How does a binder grip a surface where greasy side chains sit among charges of both signs? That is the problem posed by our target, an RNA polymerase sigma-70 region 4 domain-containing protein from Oscillospiraceae.

Here is the target: MTDTEFNAVKAFLSAYRYTELDLRVRRAELTRLTARKEALILEGNTDLLFHLEHAICAAKDAIRVLCTRQAEIEAAIDTVESAALREILTQHYICALDLKEIAERMHYSDRHMRRLHRKAIESVSLSAVSPFKKRGSSPRTLPLVKRI

And here is the starting minibinder, 94 residues long: SEEAEEFARLFRRARRRLRRLIRESGGEARLRYRRRLAQHSGELISLLEGLGFEDEEDDDFDEEDWDDFDEDMTADEAFYALILVVRYIDAVEQ

In silico complex, binder last:
Amino acid sequence: MTDTEFNAVKAFLSAYRYTELDLRVRRAELTRLTARKEALILEGNTDLLFHLEHAICAAKDAIRVLCTRQAEIEAAIDTVESAALREILTQHYICALDLKEIAERMHYSDRHMRRLHRKAIESVSLSAVSPFKKRGSSPRTLPLVKRI
Amino acid sequence: SEEAEEFARLFRRARRRLRRLIRESGGEARLRYRRRLAQHSGELISLLEGLGFEDEEDDDFDEEDWDDFDEDMTADEAFYALILVVRYIDAVEQ
Repeated sequence: MTDTEFNAVKAFLSAYRYTELDLRVRRAELTRLTARKEALILEGNTDLLFHLEHAICAAKDAIRVLCTRQAEIEAAIDTVESAALREILTQHYICALDLKEIAERMHYSDRHMRRLHRKAIESVSLSAVSPFKKRGSSPRTLPLVKRI
Repeated sequence: SEEAEEFARLFRRARRRLRRLIRESGGEARLRYRRRLAQHSGELISLLEGLGFEDEEDDDFDEEDWDDFDEDMTADEAFYALILVVRYIDAVEQ
């Protein structure tokens, strides 16, 4: 595997932690918007309801996209046949544990853990879950590098 | 809270990474990063202006940690993290 391919897979897996945090933000926004809608209805103030309903729908759509992204990353980890390598990827990218801590738990040297981590990334098959590759194909997808 | 602490750690990691990237790339990178954040908030621009200083440092010596995934945070990931922090604060404090 080339360094470019390795870095692409690593970046794809690394997005999980940011997607998880983005979901927390989006759910907090949806809660706030929903409470505001209910307050406006109780007050009989309908001037902003149409725009508020649009914002609520947009938040729900963003949540669906982010959940789909997480499922794609989880499926990519599941393509790794070695259970030990899958566990390393899960603990590091999904559970957000440092590789050093994982190595301590598994009684691996630092050098051995780095080799296993590289081997784990090289074992991921993105072709089996091709929509999750970094394609920039949908503006509604929330990639880390989209135009900010 | 625990969630707020998680976002605070994210902010510090992103700030540290951008400061390092700007130091290594010079003023041209600083202008690129400033333009990318201008679309989101003046608060983020103010935070980025502070990244040119080496004032308090933080734990710039993360190199002693053999795990360098925070060190491998790309500029794009750092910008995304900063944006998430601002949006989190807006969503929770409203």

Every structure and outcome that follows is a computed prediction, untested by experiment.

On the target, Y18, L21 and V25 form a hydrophobic patch among the charges of R17, D22, R24, R26 and E29. The binder meets it with helices 1 and 4, while its helix 3 reaches target K10 and L99. Each candidate is built on, and compared with, the best design so far, which we call the baseline.

## A tyrosine becomes methionine

Would Q39L, W66D and Y80M hurt how this binder sticks to the target? Yes, they are predicted to hurt. Binder Y80, on helix 4, lies against target Y18, D22 and L144 and hydrogen-bonds to D22. Methionine has neither ring nor hydroxyl, which may be why the candidate cannot be placed reliably. Binder Q39 and W66 make little contact, but their edits may contribute.

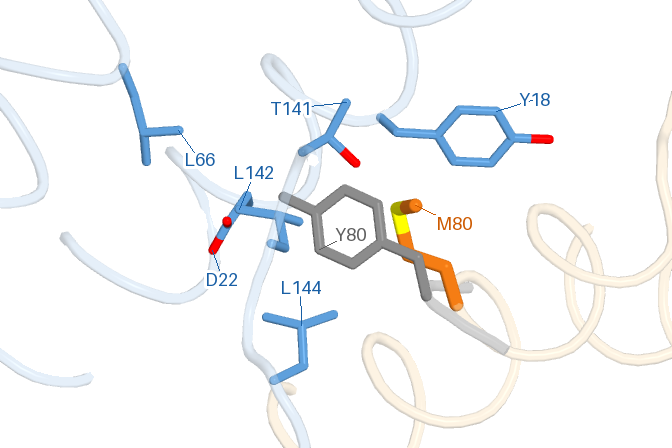
Y80M near target Y18, D22 and L144, with the old side chain gray, the new one orange and target residues blue. Dashes in these pictures mark polar contacts in a single prediction; the text goes by what most predictions agree on, which may be fewer bonds.

## Removing two charges

What happens to binding if we go with E3L and R87M? It is predicted to weaken, with no clear binding position. Binder E3 only grazes target R24, but R87, on helix 4, forms salt bridges with target D22 and E29. Methionine cannot make these, so it is the likelier cause.

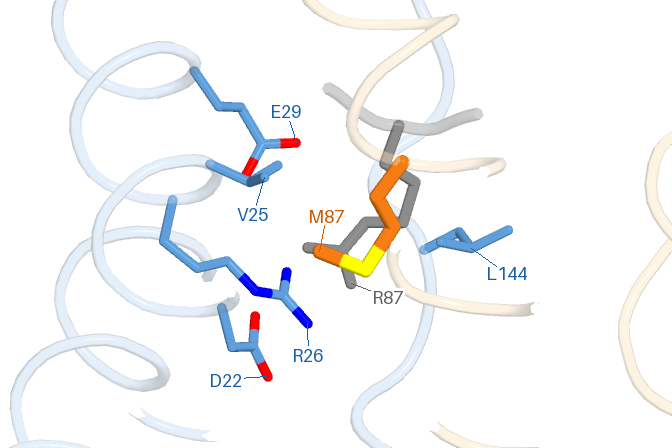
R87M beside target D22, V25, R26 and E29.

## Around helix 3

If D67S, F69I and M73W go in, is the complex more or less stable? Less stable, by prediction. Binder F69 rests on target L99, and loop residue M73 on target Y18, while binder D67 hardly reaches the target. Reshaping both hydrophobic side chains may spoil their fit, though the new arrangement is too uncertain to tell.

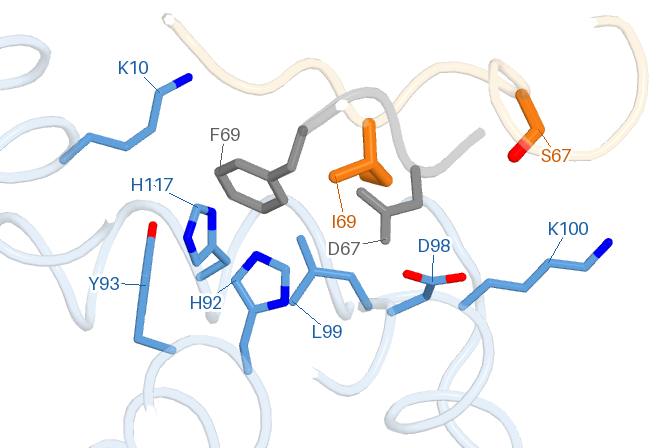
F69I and D67S laid onto the earlier pose, near target H92, Y93, D98 and L99.

## Rearranging tyrosines

Any binding penalty from F7Y, M73Y and Y80R? Yes, a predicted penalty, and no dependable placement. Binder F7, on helix 1, covers target L21 and V25, where a hydroxyl may be unwelcome. Arginine at binder position 80 could in principle pair with target D22, but it gives up the ring against Y18.

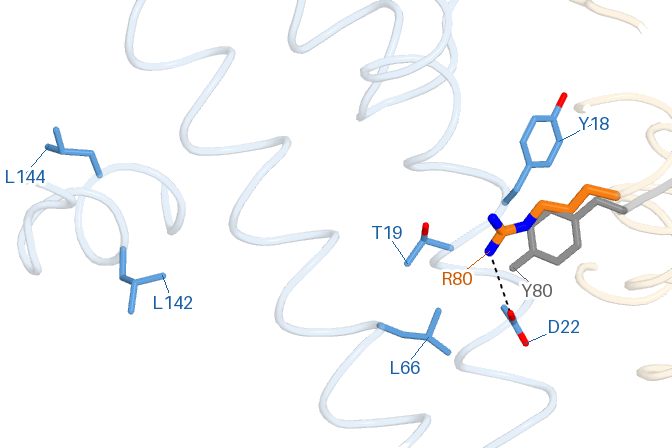
Y80R near target Y18, T19 and D22.

## More hydrophobic surface

Would H40I, D76W and Y80L loosen the binder's hold? Yes, that is the prediction, and its position becomes uncertain. Binder H40, on helix 2, touches target I148, and binder D76 brushes target V145. Leucine at 80 stays hydrophobic but cannot hydrogen-bond to target D22, one plausible source of the loss.

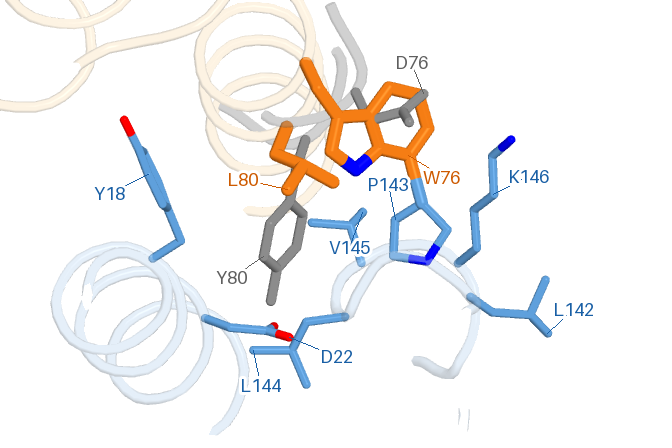
Y80L and D76W near target Y18, D22, L144 and V145.

## Glutamate and lysine on helix 4

What happens with W66F, Y80E and R87K? Predicted binding gets weaker, with no convincing complex. Glutamate at binder position 80 would put an acid beside target D22, and lysine at 87 lacks the broad, forked tip with which arginine can engage two acids. Either could be costly. The starting design remains the baseline.

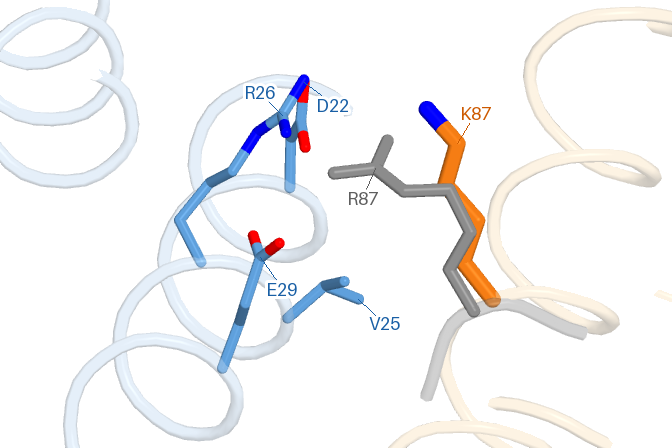
R87K beside target D22, V25, R26 and E29.

## Replacing two hydrophobic residues

With F69L and I83E, is the complex more or less stable? More stable, as modelled. On binder helix 3, L69 keeps the contact with target L99 and adds R114, while nearby binder E71 gains a hydrogen bond to target H92. Binder position 83 loses its contact with target I148, and binder D70 approaches the like charge of target D98. A better seat for helix 3 may outweigh these costs, though we cannot separate the edits. Both enter the baseline.

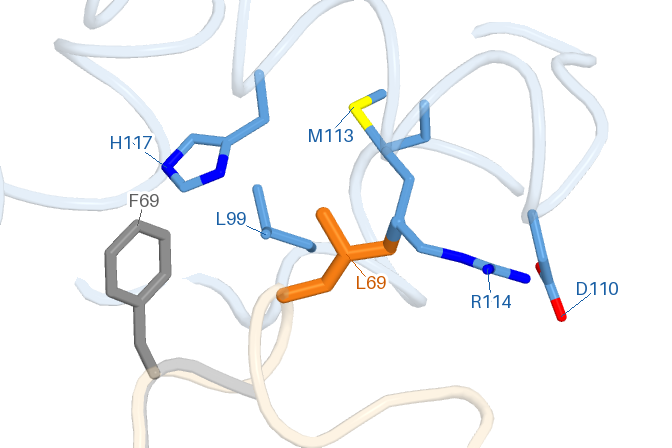
F69L near target L99 and R114, with the old binder laid onto the new pose.

## One shorter, one longer

Is there a binding penalty from E77D and A81M? Yes, a large one is predicted, and the binder finds no reliable seat. On helix 4, E77 leans on target Y18 and A81 just reaches it. Shortening the first may lose packing, while enlarging the second may crowd the ring.

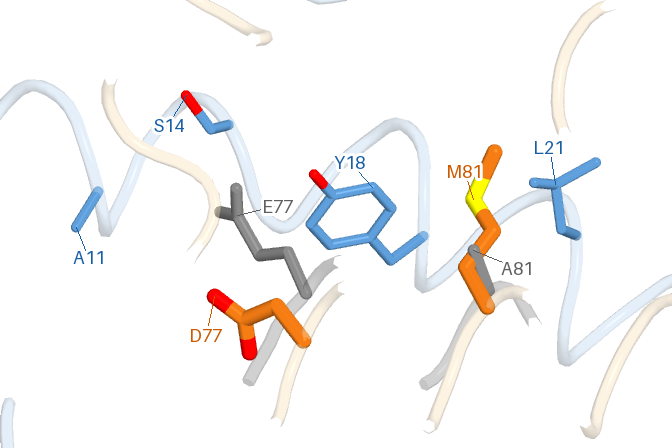
E77D and A81M near target S14, Y18 and L21.

## Two aspartates

Would D65I and D90Y hurt binding? No, the prediction shows no real effect. Binder loop position 65 has no lasting contact before or after, and position 90 only skims target R32 either way. Binder E71 loses its hydrogen bond to target H92 at no evident net cost. Neither edit is kept.

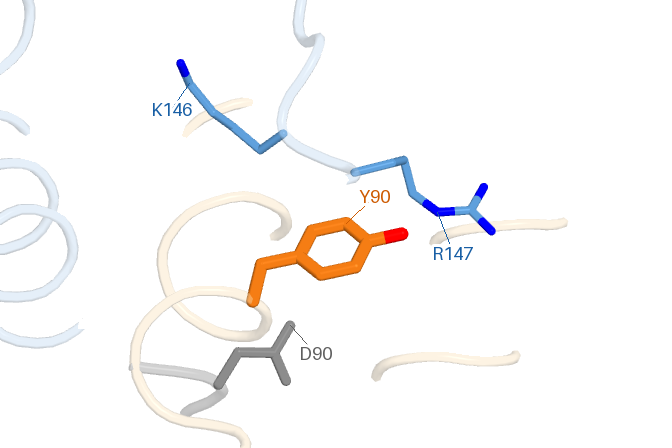
D90Y near target K146 and R147.

## Rings for charges

What happens to binding with E71F and R87Y? It is predicted to weaken sharply, leaving no trustworthy placement. Binder E71 hydrogen-bonds to target S14, H92 and Y93, which a phenylalanine side chain cannot do. Tyrosine at 87 removes the charge that pairs with the target's acids. Either loss could explain the result.

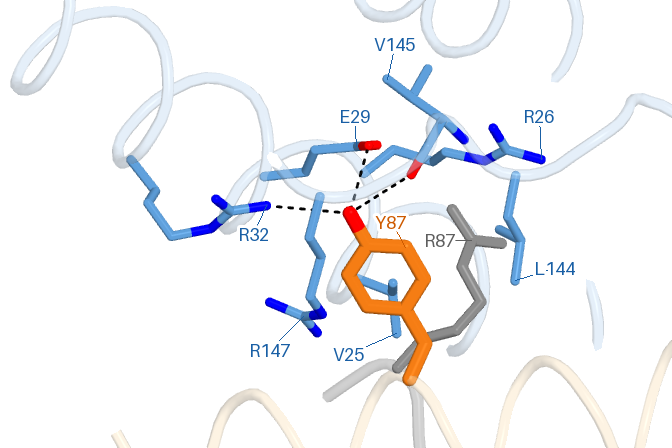
R87Y near target V25, R26 and E29.

## An amide and an isomer

If E77N and L84I go in, is the complex more or less stable? Far more stable, by prediction. Binder N77 keeps the contact with target Y18 while shedding a charge. Binder L84 rests on target D22, whereas I84, branching nearer the backbone, also reaches Y18 and L21.

The binder shifts as well. Its L69 leaves target L99 and R114 for R17, and its D67 gains a salt bridge to that arginine. Closer hydrophobic fit and less charge beside the ring may both help, so the pair shares the credit and joins the baseline.

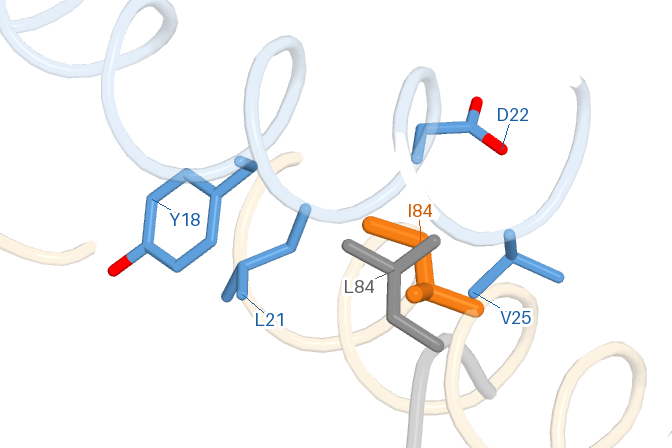
L84I beside target Y18, L21, D22 and V25.

## Charges on helix 1

Any binding penalty from E3L and R13N? None is predicted, and no bonus either. Binder position 3 still only grazes target R24. R13N removes a positive charge near target R17, but binder D68 loses a salt bridge to target R114, perhaps offsetting any relief. The baseline stands, and the result adds to our suspicion of R87M in its earlier pairing with E3L.

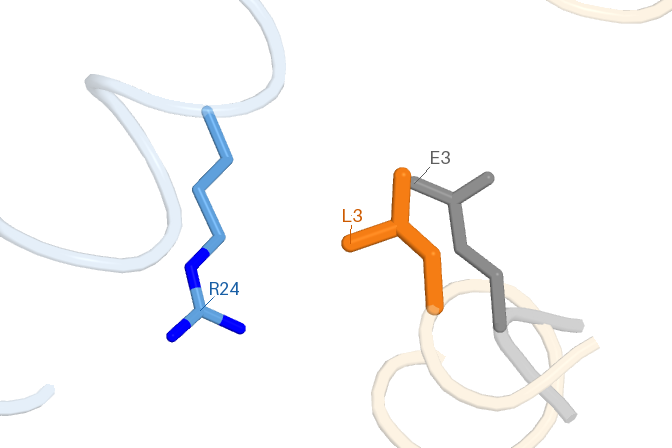
E3L beside target R24.

## A valine and a charge reversal

Would Y80V and R87E hurt the binder's grip? Yes, badly, according to the prediction, which yields no settled position. Valine cannot reproduce binder Y80's hydrogen bond to target D22. Glutamate at 87 might suit target R26, but it would also face E29, probably turning a salt bridge into repulsion.

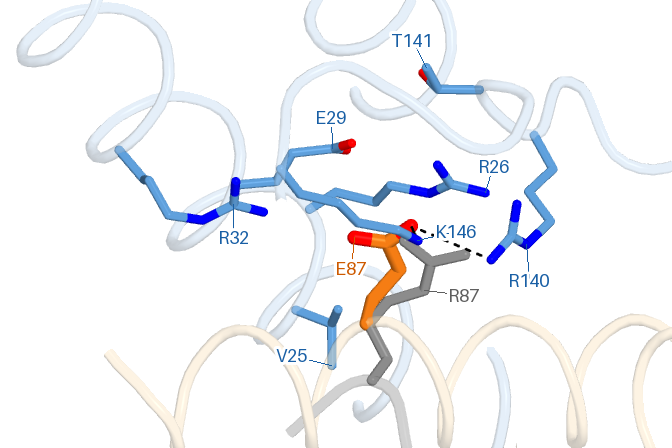
R87E near target V25, R26, E29 and R32.

## Two lysines

What happens if we go with A81K and Q94K? Predicted binding gets much weaker, and the complex is poorly defined. Binder A81 now sits against target Y18, and both candidates that enlarge it fare badly, suggesting limited room. However, lysine at binder position 94 could also repel target R32, which Q94 touches.

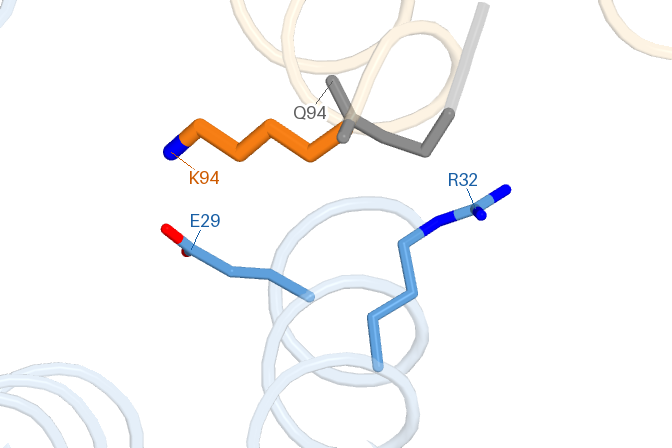
Q94K near target E29 and R32.

## Edits on helices 2 and 4

With H40E, V86A and I89L, is the complex more or less stable? More stable, as computed, so all three are kept. None of these positions holds a lasting target contact before or after. Elsewhere, binder E3 gains a salt bridge to target R24, while binder F7, L10 and D68 lose contacts with target L21, Y18 and R114, respectively. The contacts do not clearly explain the gain.

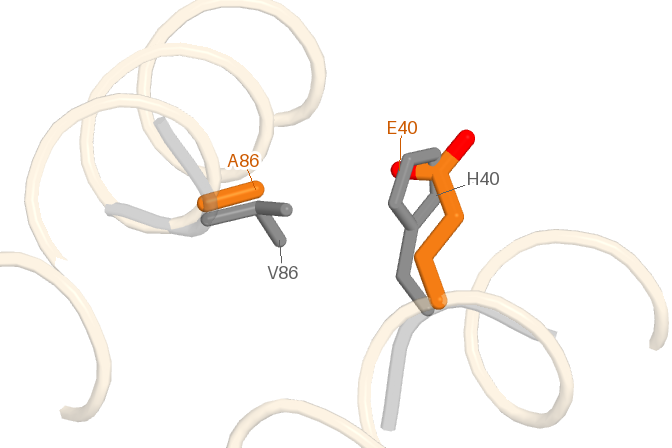
H40E and V86A, with the old binder laid onto the new pose and no target residue close enough to draw.

## What this target wants

The best design carries H40E, F69L, E77N, I83E, L84I, V86A and I89L. It is predicted to bind far better than the start, through a confidently modelled interface.

Its sequence is: SEEAEEFARLFRRARRRLRRLIRESGGEARLRYRRRLAQESGELISLLEGLGFEDEEDDDFDEEDWDDLDEDMTADNAFYALEIVARYLDAVEQ

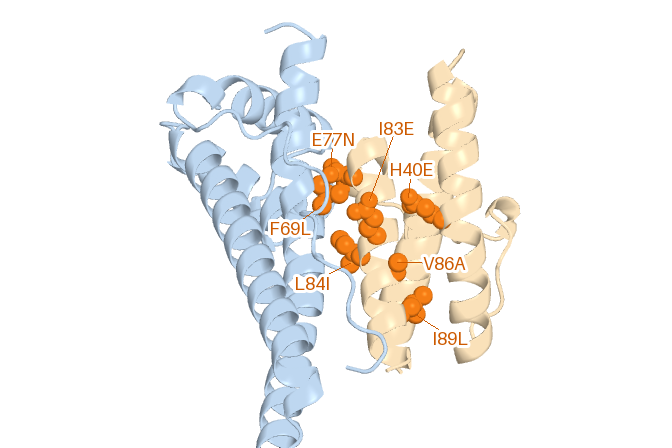
The whole final complex, with the target pale blue, the binder pale orange and side chains that differ from the start as orange spheres.

The predictions favor a binder whose helix 4 fits closely around target Y18 and L21, with neutral N77, small A81 and branched I84. They favor keeping tyrosine at 80, to pack on target Y18 and hydrogen-bond to D22, and arginine at 87, to lie across target V25 and pair with E29. Every candidate replacing either fares worse, though always alongside other edits.

Around that core, binder F7 and L10 cover target V25 and L21, and binder L69 nestles against target R17, H92, Y93 and A96. Binder acids meet the positive rim: E3 and E6 pair with target R24, D67 and D70 with target R17, and D72 with target K10.

The predictions argue against bulk at binder position 81, against acids facing target D22 or E29, and, more tentatively, against losing binder E71's polar group. Extra hydrophobic side chains at the fringe bring no evident gain. What they favor is a snug fit on the hydrophobic patch, with complementary charges around it.